Editing a minibinder against a DUF4411 domain-containing protein

The surface covered by the binder lay along one helix of the target and the loops and helical segments beside it, where nonpolar and aromatic side chains mixed with charged ones. The target was a DUF4411 domain-containing protein from the Microgenomates group, and the binder was a 64-residue minibinder. All structures and outcomes here were predicted by a computer model, and none was measured.

Target sequence: MVNKYIIDANILIDFNDYLPMDIYETQWKMIGDNIENGKIILCEAVFNEIKKSVELKEWLSDFKSLVIPCYENNILVEAKVIVNEYPKLIEVNNPGEQSDPYVIALAKLKGFTVLTNEKYSEGGKKIKIPFICKKLSIKCINTHEFYRIENWKF

Starting binder sequence: DKRFEAEFILDANLIKELIKKLKKAKLKGMSEKEFYSKLRKILKEEGVKDIEKVIEKFVKEYLK

Here is the predicted structure of the unmutated complex.
Amino acid sequence: MVNKYIIDANILIDFNDYLPMDIYETQWKMIGDNIENGKIILCEAVFNEIKKSVELKEWLSDFKSLVIPCYENNILVEAKVIVNEYPKLIEVNNPGEQSDPYVIALAKLKGFTVLTNEKYSEGGKKIKIPFICKKLSIKCINTHEFYRIENWKF
Amino acid sequence: DKRFEAEFILDANLIKELIKKLKKAKLKGMSEKEFYSKLRKILKEEGVKDIEKVIEKFVKEYLK
Repeated sequence: MVNKYIIDANILIDFNDYLPMDIYETQWKMIGDNIENGKIILCEAVFNEIKKSVELKEWLSDFKSLVIPCYENNILVEAKVIVNEYPKLIEVNNPGEQSDPYVIALAKLKGFTVLTNEKYSEGGKKIKIPFICKKLSIKCINTHEFYRIENWKF
Repeated sequence: DKRFEAEFILDANLIKELIKKLKKAKLKGMSEKEFYSKLRKILKEEGVKDIEKVIEKFVKEYLK
């Protein structure tokens, strides 16, 4: 079984905020190489959610041909099942593109591990990716766990 | 209903993406009737329920 990881939008946004590309060249190159070789999956909804940073959009544009469609077929159906069961995953008053349901749906249907730095929370006010992954028996890891599993050292 | 509203957000994402693709692909100058006919066909193929309600809500909230 080959480990494949689907990445959420917030990891990329947070990395762009806190890991300047000119300082952390090796880390950004390793992320990009693993998108190119198919180990890190970038879905269309995550690609489209990233609008604010010109730098991040330009960096992501190199991988546009590798982006996995997610607005159609059984992926859309599964994403709708997820939001129907966990409507608090969606902020209904925020009209921006919200990629989390598609990330979870793809992980469920394709057997991907979800890569997210969201903290586990047992419900309440907001429903987060790790909670839903636990309910659906989807493996969900953060970036440090990912680096250890894949033996990334900087 | 929170469930309907959450599902509509996903349906709206599909519609936005279809509009972008149709505008870029060479379908400029398409009549409004032709556009909505193609949109309804695609939404039906993708399993969207209550298509006319979804289109009506999308037009009201995103096009007006």

At the start, the binder's first helix made most of the contacts. Its A6, I9 and L10 met nonpolar target residues, among them V83 and I90, while its R3, E7 and D11 formed polar bonds with the target's N84 or K80. Binder E46 reached the target from the second helix. All edits were to the binder, and each variant was compared with the working design, the best found up to that point.

The first variant combined I9T, N13Q and E17S, with no real change in predicted binding. Binder T9 still touched target I90. Q13 traded its contacts with the target's Y71 and Y102 for E97 and Q98, hydrogen bonding to the Q98 backbone. S17 stayed against Y71 and removed a negative charge from beside target E44. Gains and losses may have cancelled, and the starting sequence remained the working design.

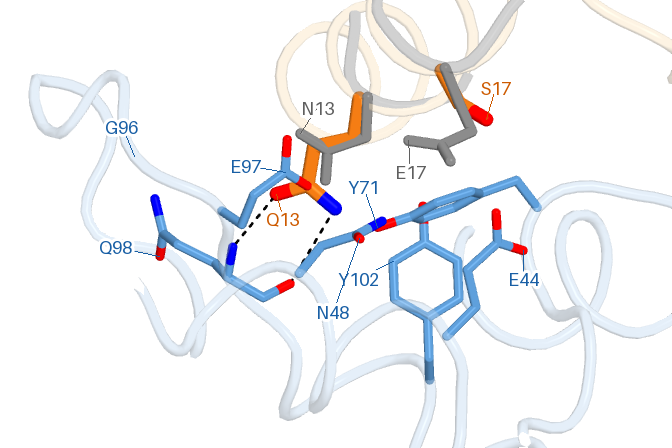
N13Q and E17S with target E44, Y71, E97, Q98 and Y102; in the close-ups, old side chains are gray, new ones orange and target residues blue. Dashes in these pictures mark polar contacts in a single prediction; the discussion ignores those that don't recur across predictions.

E5P, L14S and E46N together gave a large predicted loss. Binder E5, L14 and E46 had touched target V92, Y71 and E72, respectively, but the variant could not be placed reliably. Proline disrupts helices and serine offers little nonpolar surface, so either might have contributed.

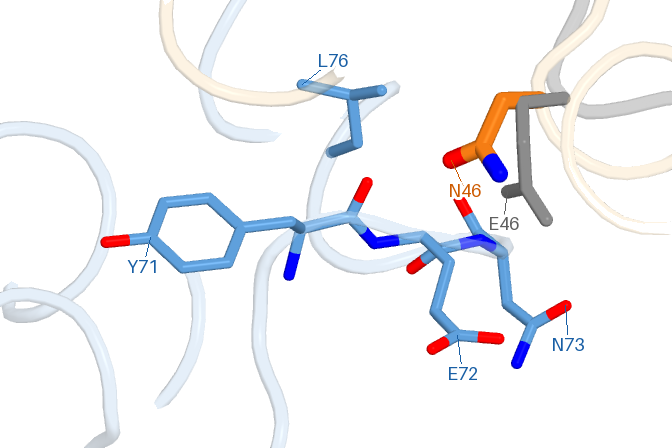
E46N with target Y71, E72, N73 and L76.

A variant carrying E7Q and K21E was expected to be a much weaker binder, and its position on the target was uncertain. Binder E7 had lain against target K80 and hydrogen bonded to N84, whereas K21 had no steady partner. Glutamine can still hydrogen bond but lacks a charge to complement K80. That was a possible cause, though the effect of K21E could not be separated.

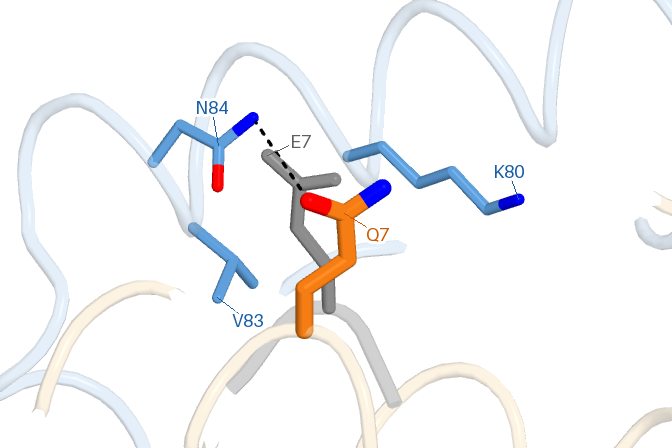
E7Q with target K80, V83 and N84.

The combination of L10D, K21R and E46Q was computed to be highly unfavorable. No dependable binding arrangement emerged. Binder L10 had nestled among target A79, K80, V83, P101 and Y102, and burying a carboxylate in such a largely nonpolar pocket is usually costly. This made L10D the likeliest culprit, without clearing the other edits.

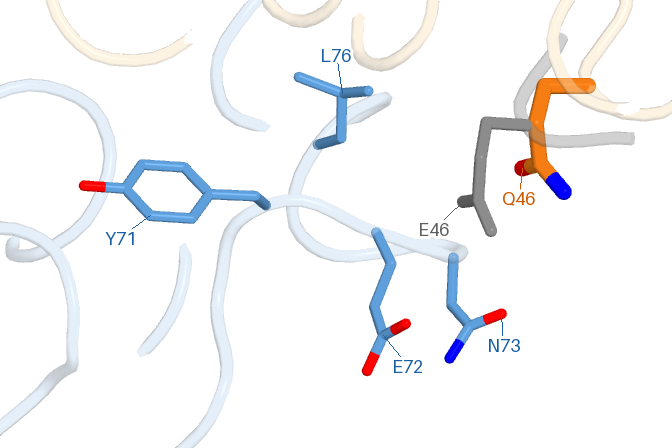
E46Q, with the variant laid onto the earlier design's pose, beside target Y71, E72, N73 and L76.

E7R alone was inferior by the score. The model could no longer settle the binder in place, so the arginine's contacts were unknown. The edit put a positive charge where glutamate had met target K80 and N84, suggesting that repulsion from the lysine, or a lost hydrogen bond, was responsible.

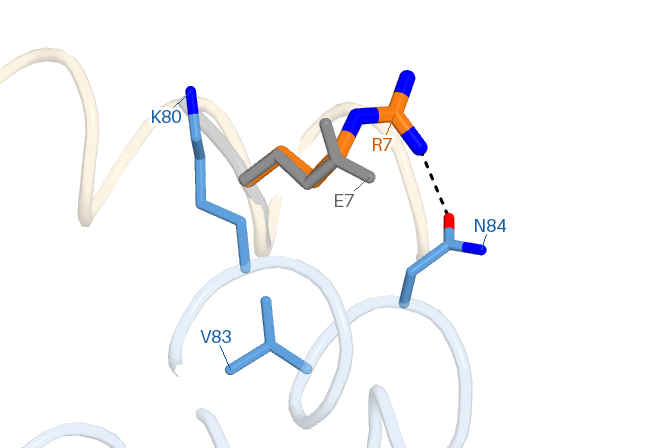
E7R with target K80, V83 and N84.

Pairing N13H with E46N produced a predicted gain. Binder H13 kept the hydrogen bond to target Y102 and set its ring against both Y71 and Y102. N46 preserved the hydrogen bond to the target's N73 backbone, added contact with L76 and removed a negative charge from beside E72. Better aromatic packing and less repulsion were both plausible explanations. The pair was carried forward, and its success suggested that E46N had not by itself caused the earlier loss alongside E5P and L14S.

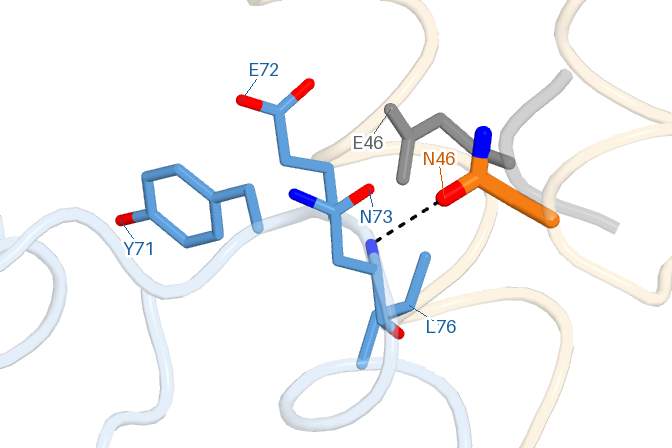
E46N with target Y71, E72, N73 and L76.

K16F was expected to hurt binding. In the working design, binder K16 only grazed target P95, and phenylalanine found no lasting partner. So small a change in contacts did not explain the result.

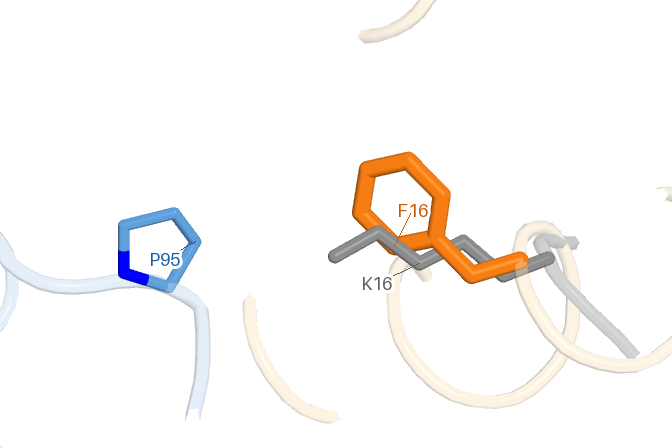
K16F with target P95.

With A6L and L10M, the next variant was about level by the score. Binder L6 retained target V83, P87 and I90 and also reached V92. M10 stayed in the pocket but lost L76 and I90. Other contacts shifted too, including loss of the hydrogen bond from binder R3 to the target's N84 backbone. The patch apparently accepted this pair of nonpolar replacements, but they were not kept.

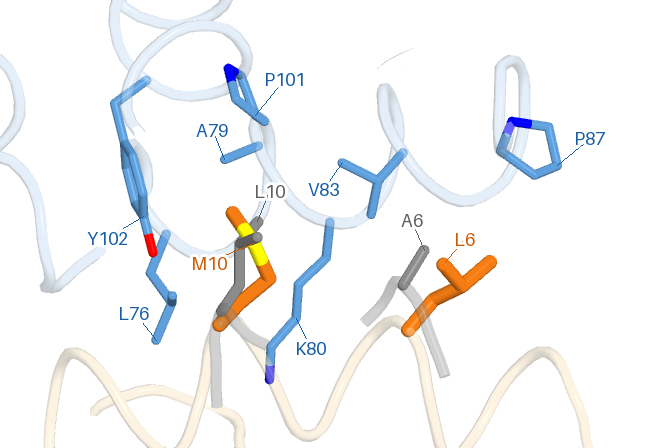
L10M and A6L with target L76, A79, K80, V83, P87, P101 and Y102.

R3G, L14I and K21E were together expected to hurt badly, and the modelled placement became unreliable. Binder R3 had bonded to the target's N84 backbone, L14 now rested on L76, and K21 only brushed E72. Glycine removed the bonding side chain, and both glycine and isoleucine favor helices less than the residues they replaced. Any of the edits might have contributed.

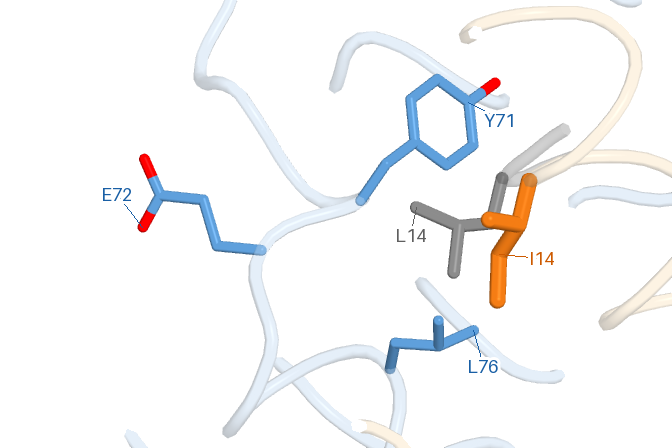
L14I with target Y71, E72 and L76.

A variant with L10I and G47L was far inferior by the score. Binder I10 remained in the pocket but lost target A79 and I90. In the loop after the second helix, L47 met target V77 and made a backbone hydrogen bond to K80, where glycine had made only glancing contact. Isoleucine branches close to the backbone and may have fitted the pocket poorly, or leucine may have strained the loop.

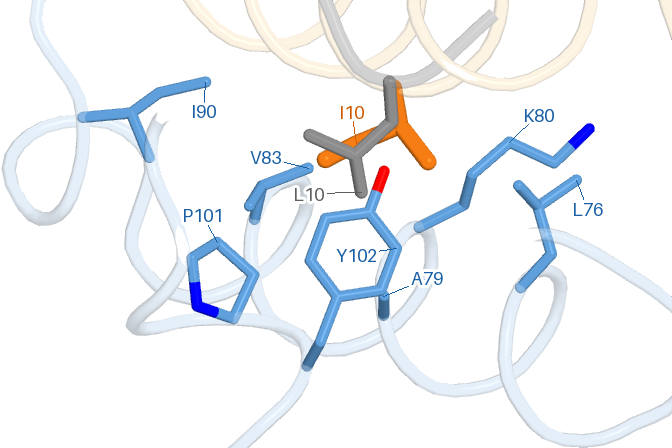
L10I with target L76, A79, K80, V83, I90, P101 and Y102.

The single edit L14D brought a large predicted loss. Binder L14 had covered target L76, and with aspartate there the model found no convincing way to seat the binder. A short, charged side chain probably could not replace that nonpolar contact, particularly with the target's acidic E44 and E72 nearby.

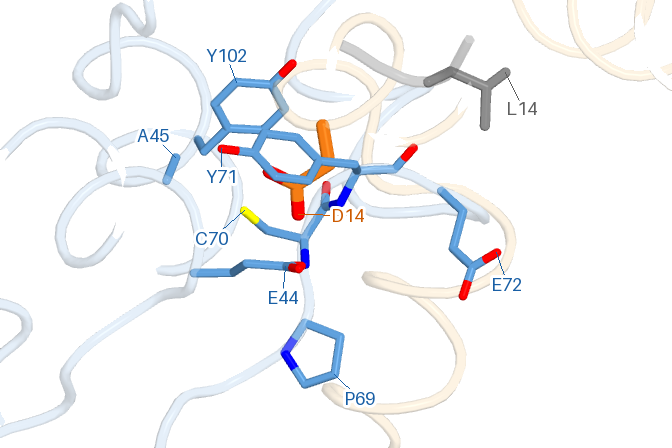
L14D, with the variant laid onto the earlier design's pose, beside target E44, Y71, E72 and Y102.

A6Y, D11L and N46G made a variant that was expected to be a far weaker binder. Its placement was also in doubt. Tyrosine may have been too bulky for the space by target V83, P87 and I90, although leucine had fitted. D11L removed the salt bridge to target K80, and N46G removed a side chain that had touched E72 and L76.

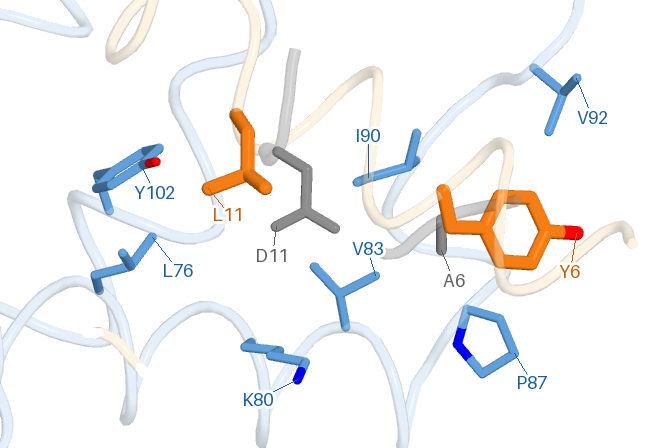
A6Y and D11L with target K80, V83, P87, I90 and V92.

A6S, E7R and N46Q were computed to be strongly unfavorable as a set, leaving no trustworthy model of the complex. E7R had already been a predicted loss on its own. The larger loss here suggested an added cost from a polar serine against target V83, P87 and I90, from a longer amide beside N73, or from both.

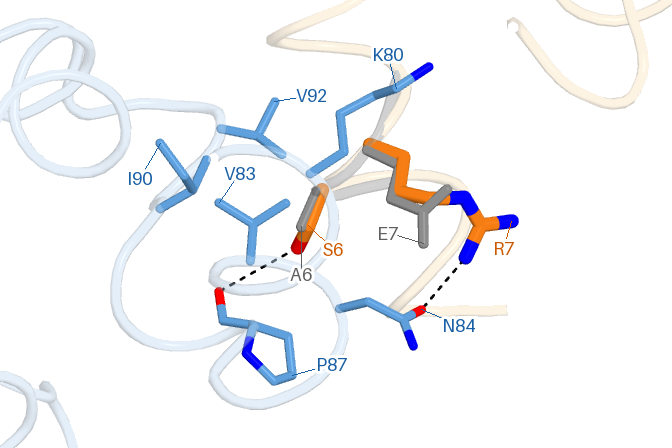
A6S and E7R with target K80, V83, N84, P87, I90 and V92.

N46M by itself was expected to hurt considerably. Methionine still touched target E72 and L76 and hydrogen bonded to N73 through its own backbone, while binder H13 shifted from target Y71 toward E97. These modest changes did not fully account for the loss, but asparagine's short polar side chain may have suited this loop better.

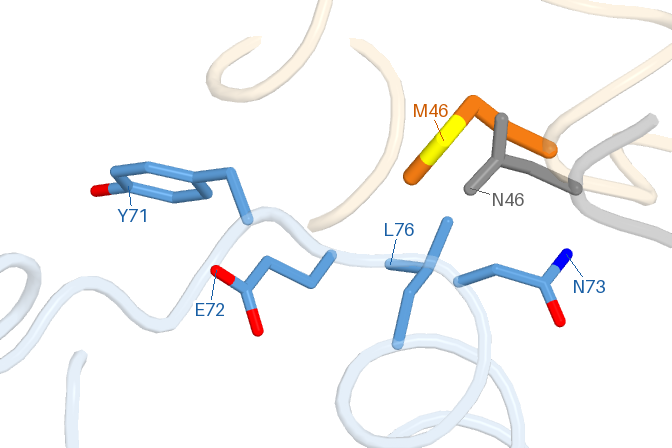
N46M with target Y71, E72, N73 and L76.

Combining D11N and H13Q gave a predicted loss. At binder position 11, the salt bridge to target K80 became a hydrogen bond from a neutral amide. Q13 kept the contacts with target Y71 and Y102 and added a bond to the Q98 backbone. The missing charge or the missing ring could have mattered, and the extra hydrogen bond evidently did not compensate.

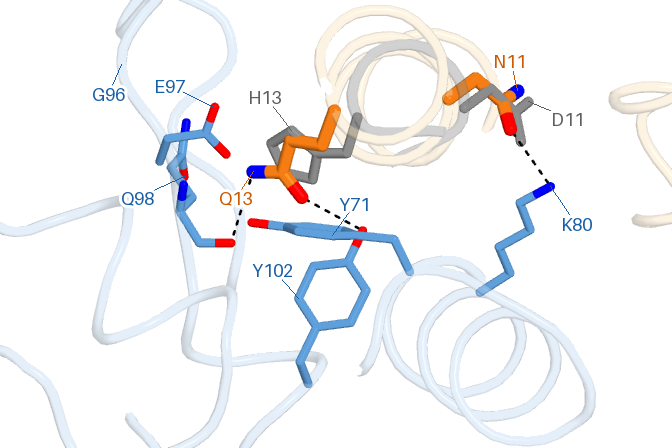
H13Q and D11N with target Y71, K80, Q98 and Y102.

E17R left predicted binding essentially unchanged. Binder E17 had sat close to the like charge of target E44, and arginine turned this into a salt bridge while staying against Y71. The better charge pairing brought no clear benefit, so the edit was not kept.

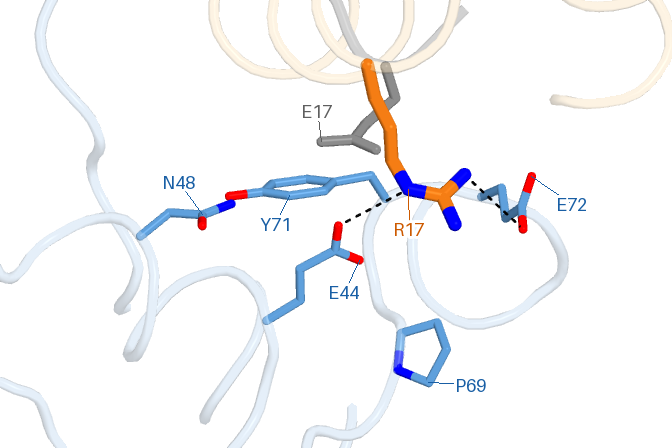
E17R with target E44, Y71 and E72.

E17K was computed to be favorable. Lysine lay against target E44 and Y71 and formed salt bridges with both E44 and E72. Elsewhere, binder D11 drew against target K80 and binder N46 lost touch with L76. Since arginine had not helped, charge reversal alone seemed insufficient, and the slimmer lysine may have fitted better between the acidic groups. K17 joined the working design.

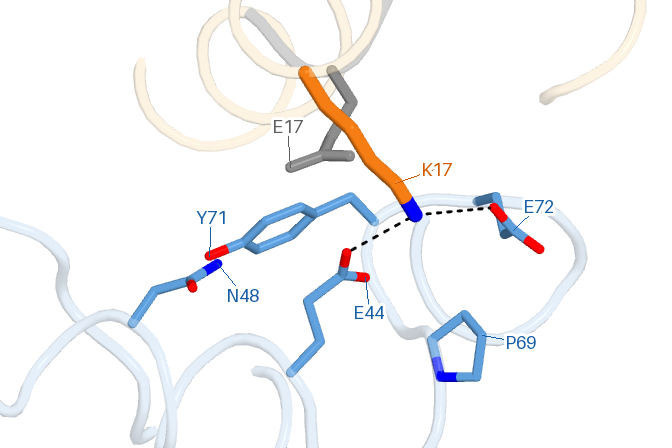
E17K with target E44, Y71 and E72.

A variant bearing K2E, G47E and K64Q was expected to be a stronger binder. Binder K2 had only skimmed target P87, whereas E2 rested on it and formed a salt bridge with K88. E47 made firmer contact with target V77, and position 64 had no steady partner before or after. Binder N46 regained target L76, while K17 lost its bridge to E72 and D11 lost its close packing with K80. The new salt bridge was a plausible source of the gain, though no edit was isolated, and all three were kept.

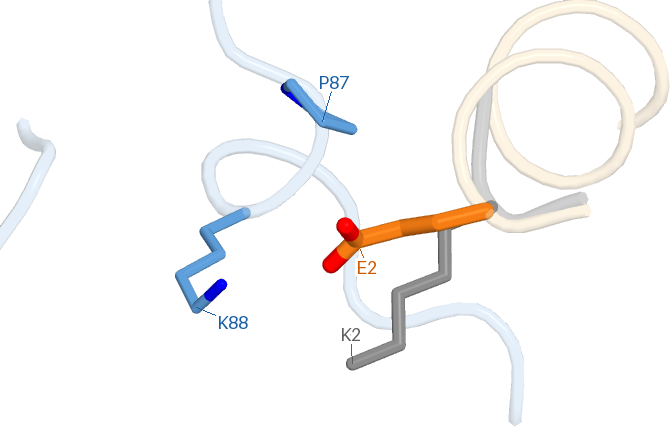
K2E with target P87 and K88.

This last variant was the best overall. It carried K2E, N13H, E17K, E46N, G47E and K64Q, was far superior to the start by the score, and had a confidently predicted interface.

Final binder sequence: DERFEAEFILDAHLIKKLIKKLKKAKLKGMSEKEFYSKLRKILKENEVKDIEKVIEKFVKEYLQ

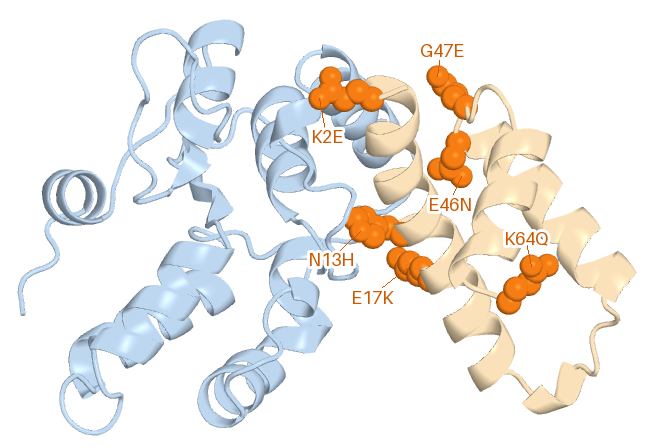
The final complex, with the target in pale blue, the binder in pale orange and side chains that differ from the start as orange spheres.

The predictions favored a helix with a nonpolar center: binder A6 and I9 against target I90, L10 in the pocket by V83, P101 and Y102, and L14 on L76. Around it they favored complementary charges, with binder E7 and D11 by target K80, lysine at 17 by E44 and, less certainly, glutamate at 2 by K88. Binder R3 bonded to target N84, histidine suited position 13 between the target's Y71 and Y102, and asparagine suited position 46 beside the N73 backbone. The clearest things to avoid, each a predicted loss on its own, were arginine at binder position 7, aspartate at 14, phenylalanine at 16 and methionine at 46. Evidence from combined edits also argued against a charge or isoleucine at 10, loss of the acid at 7 or 11, and proline or glycine in the main binding helix.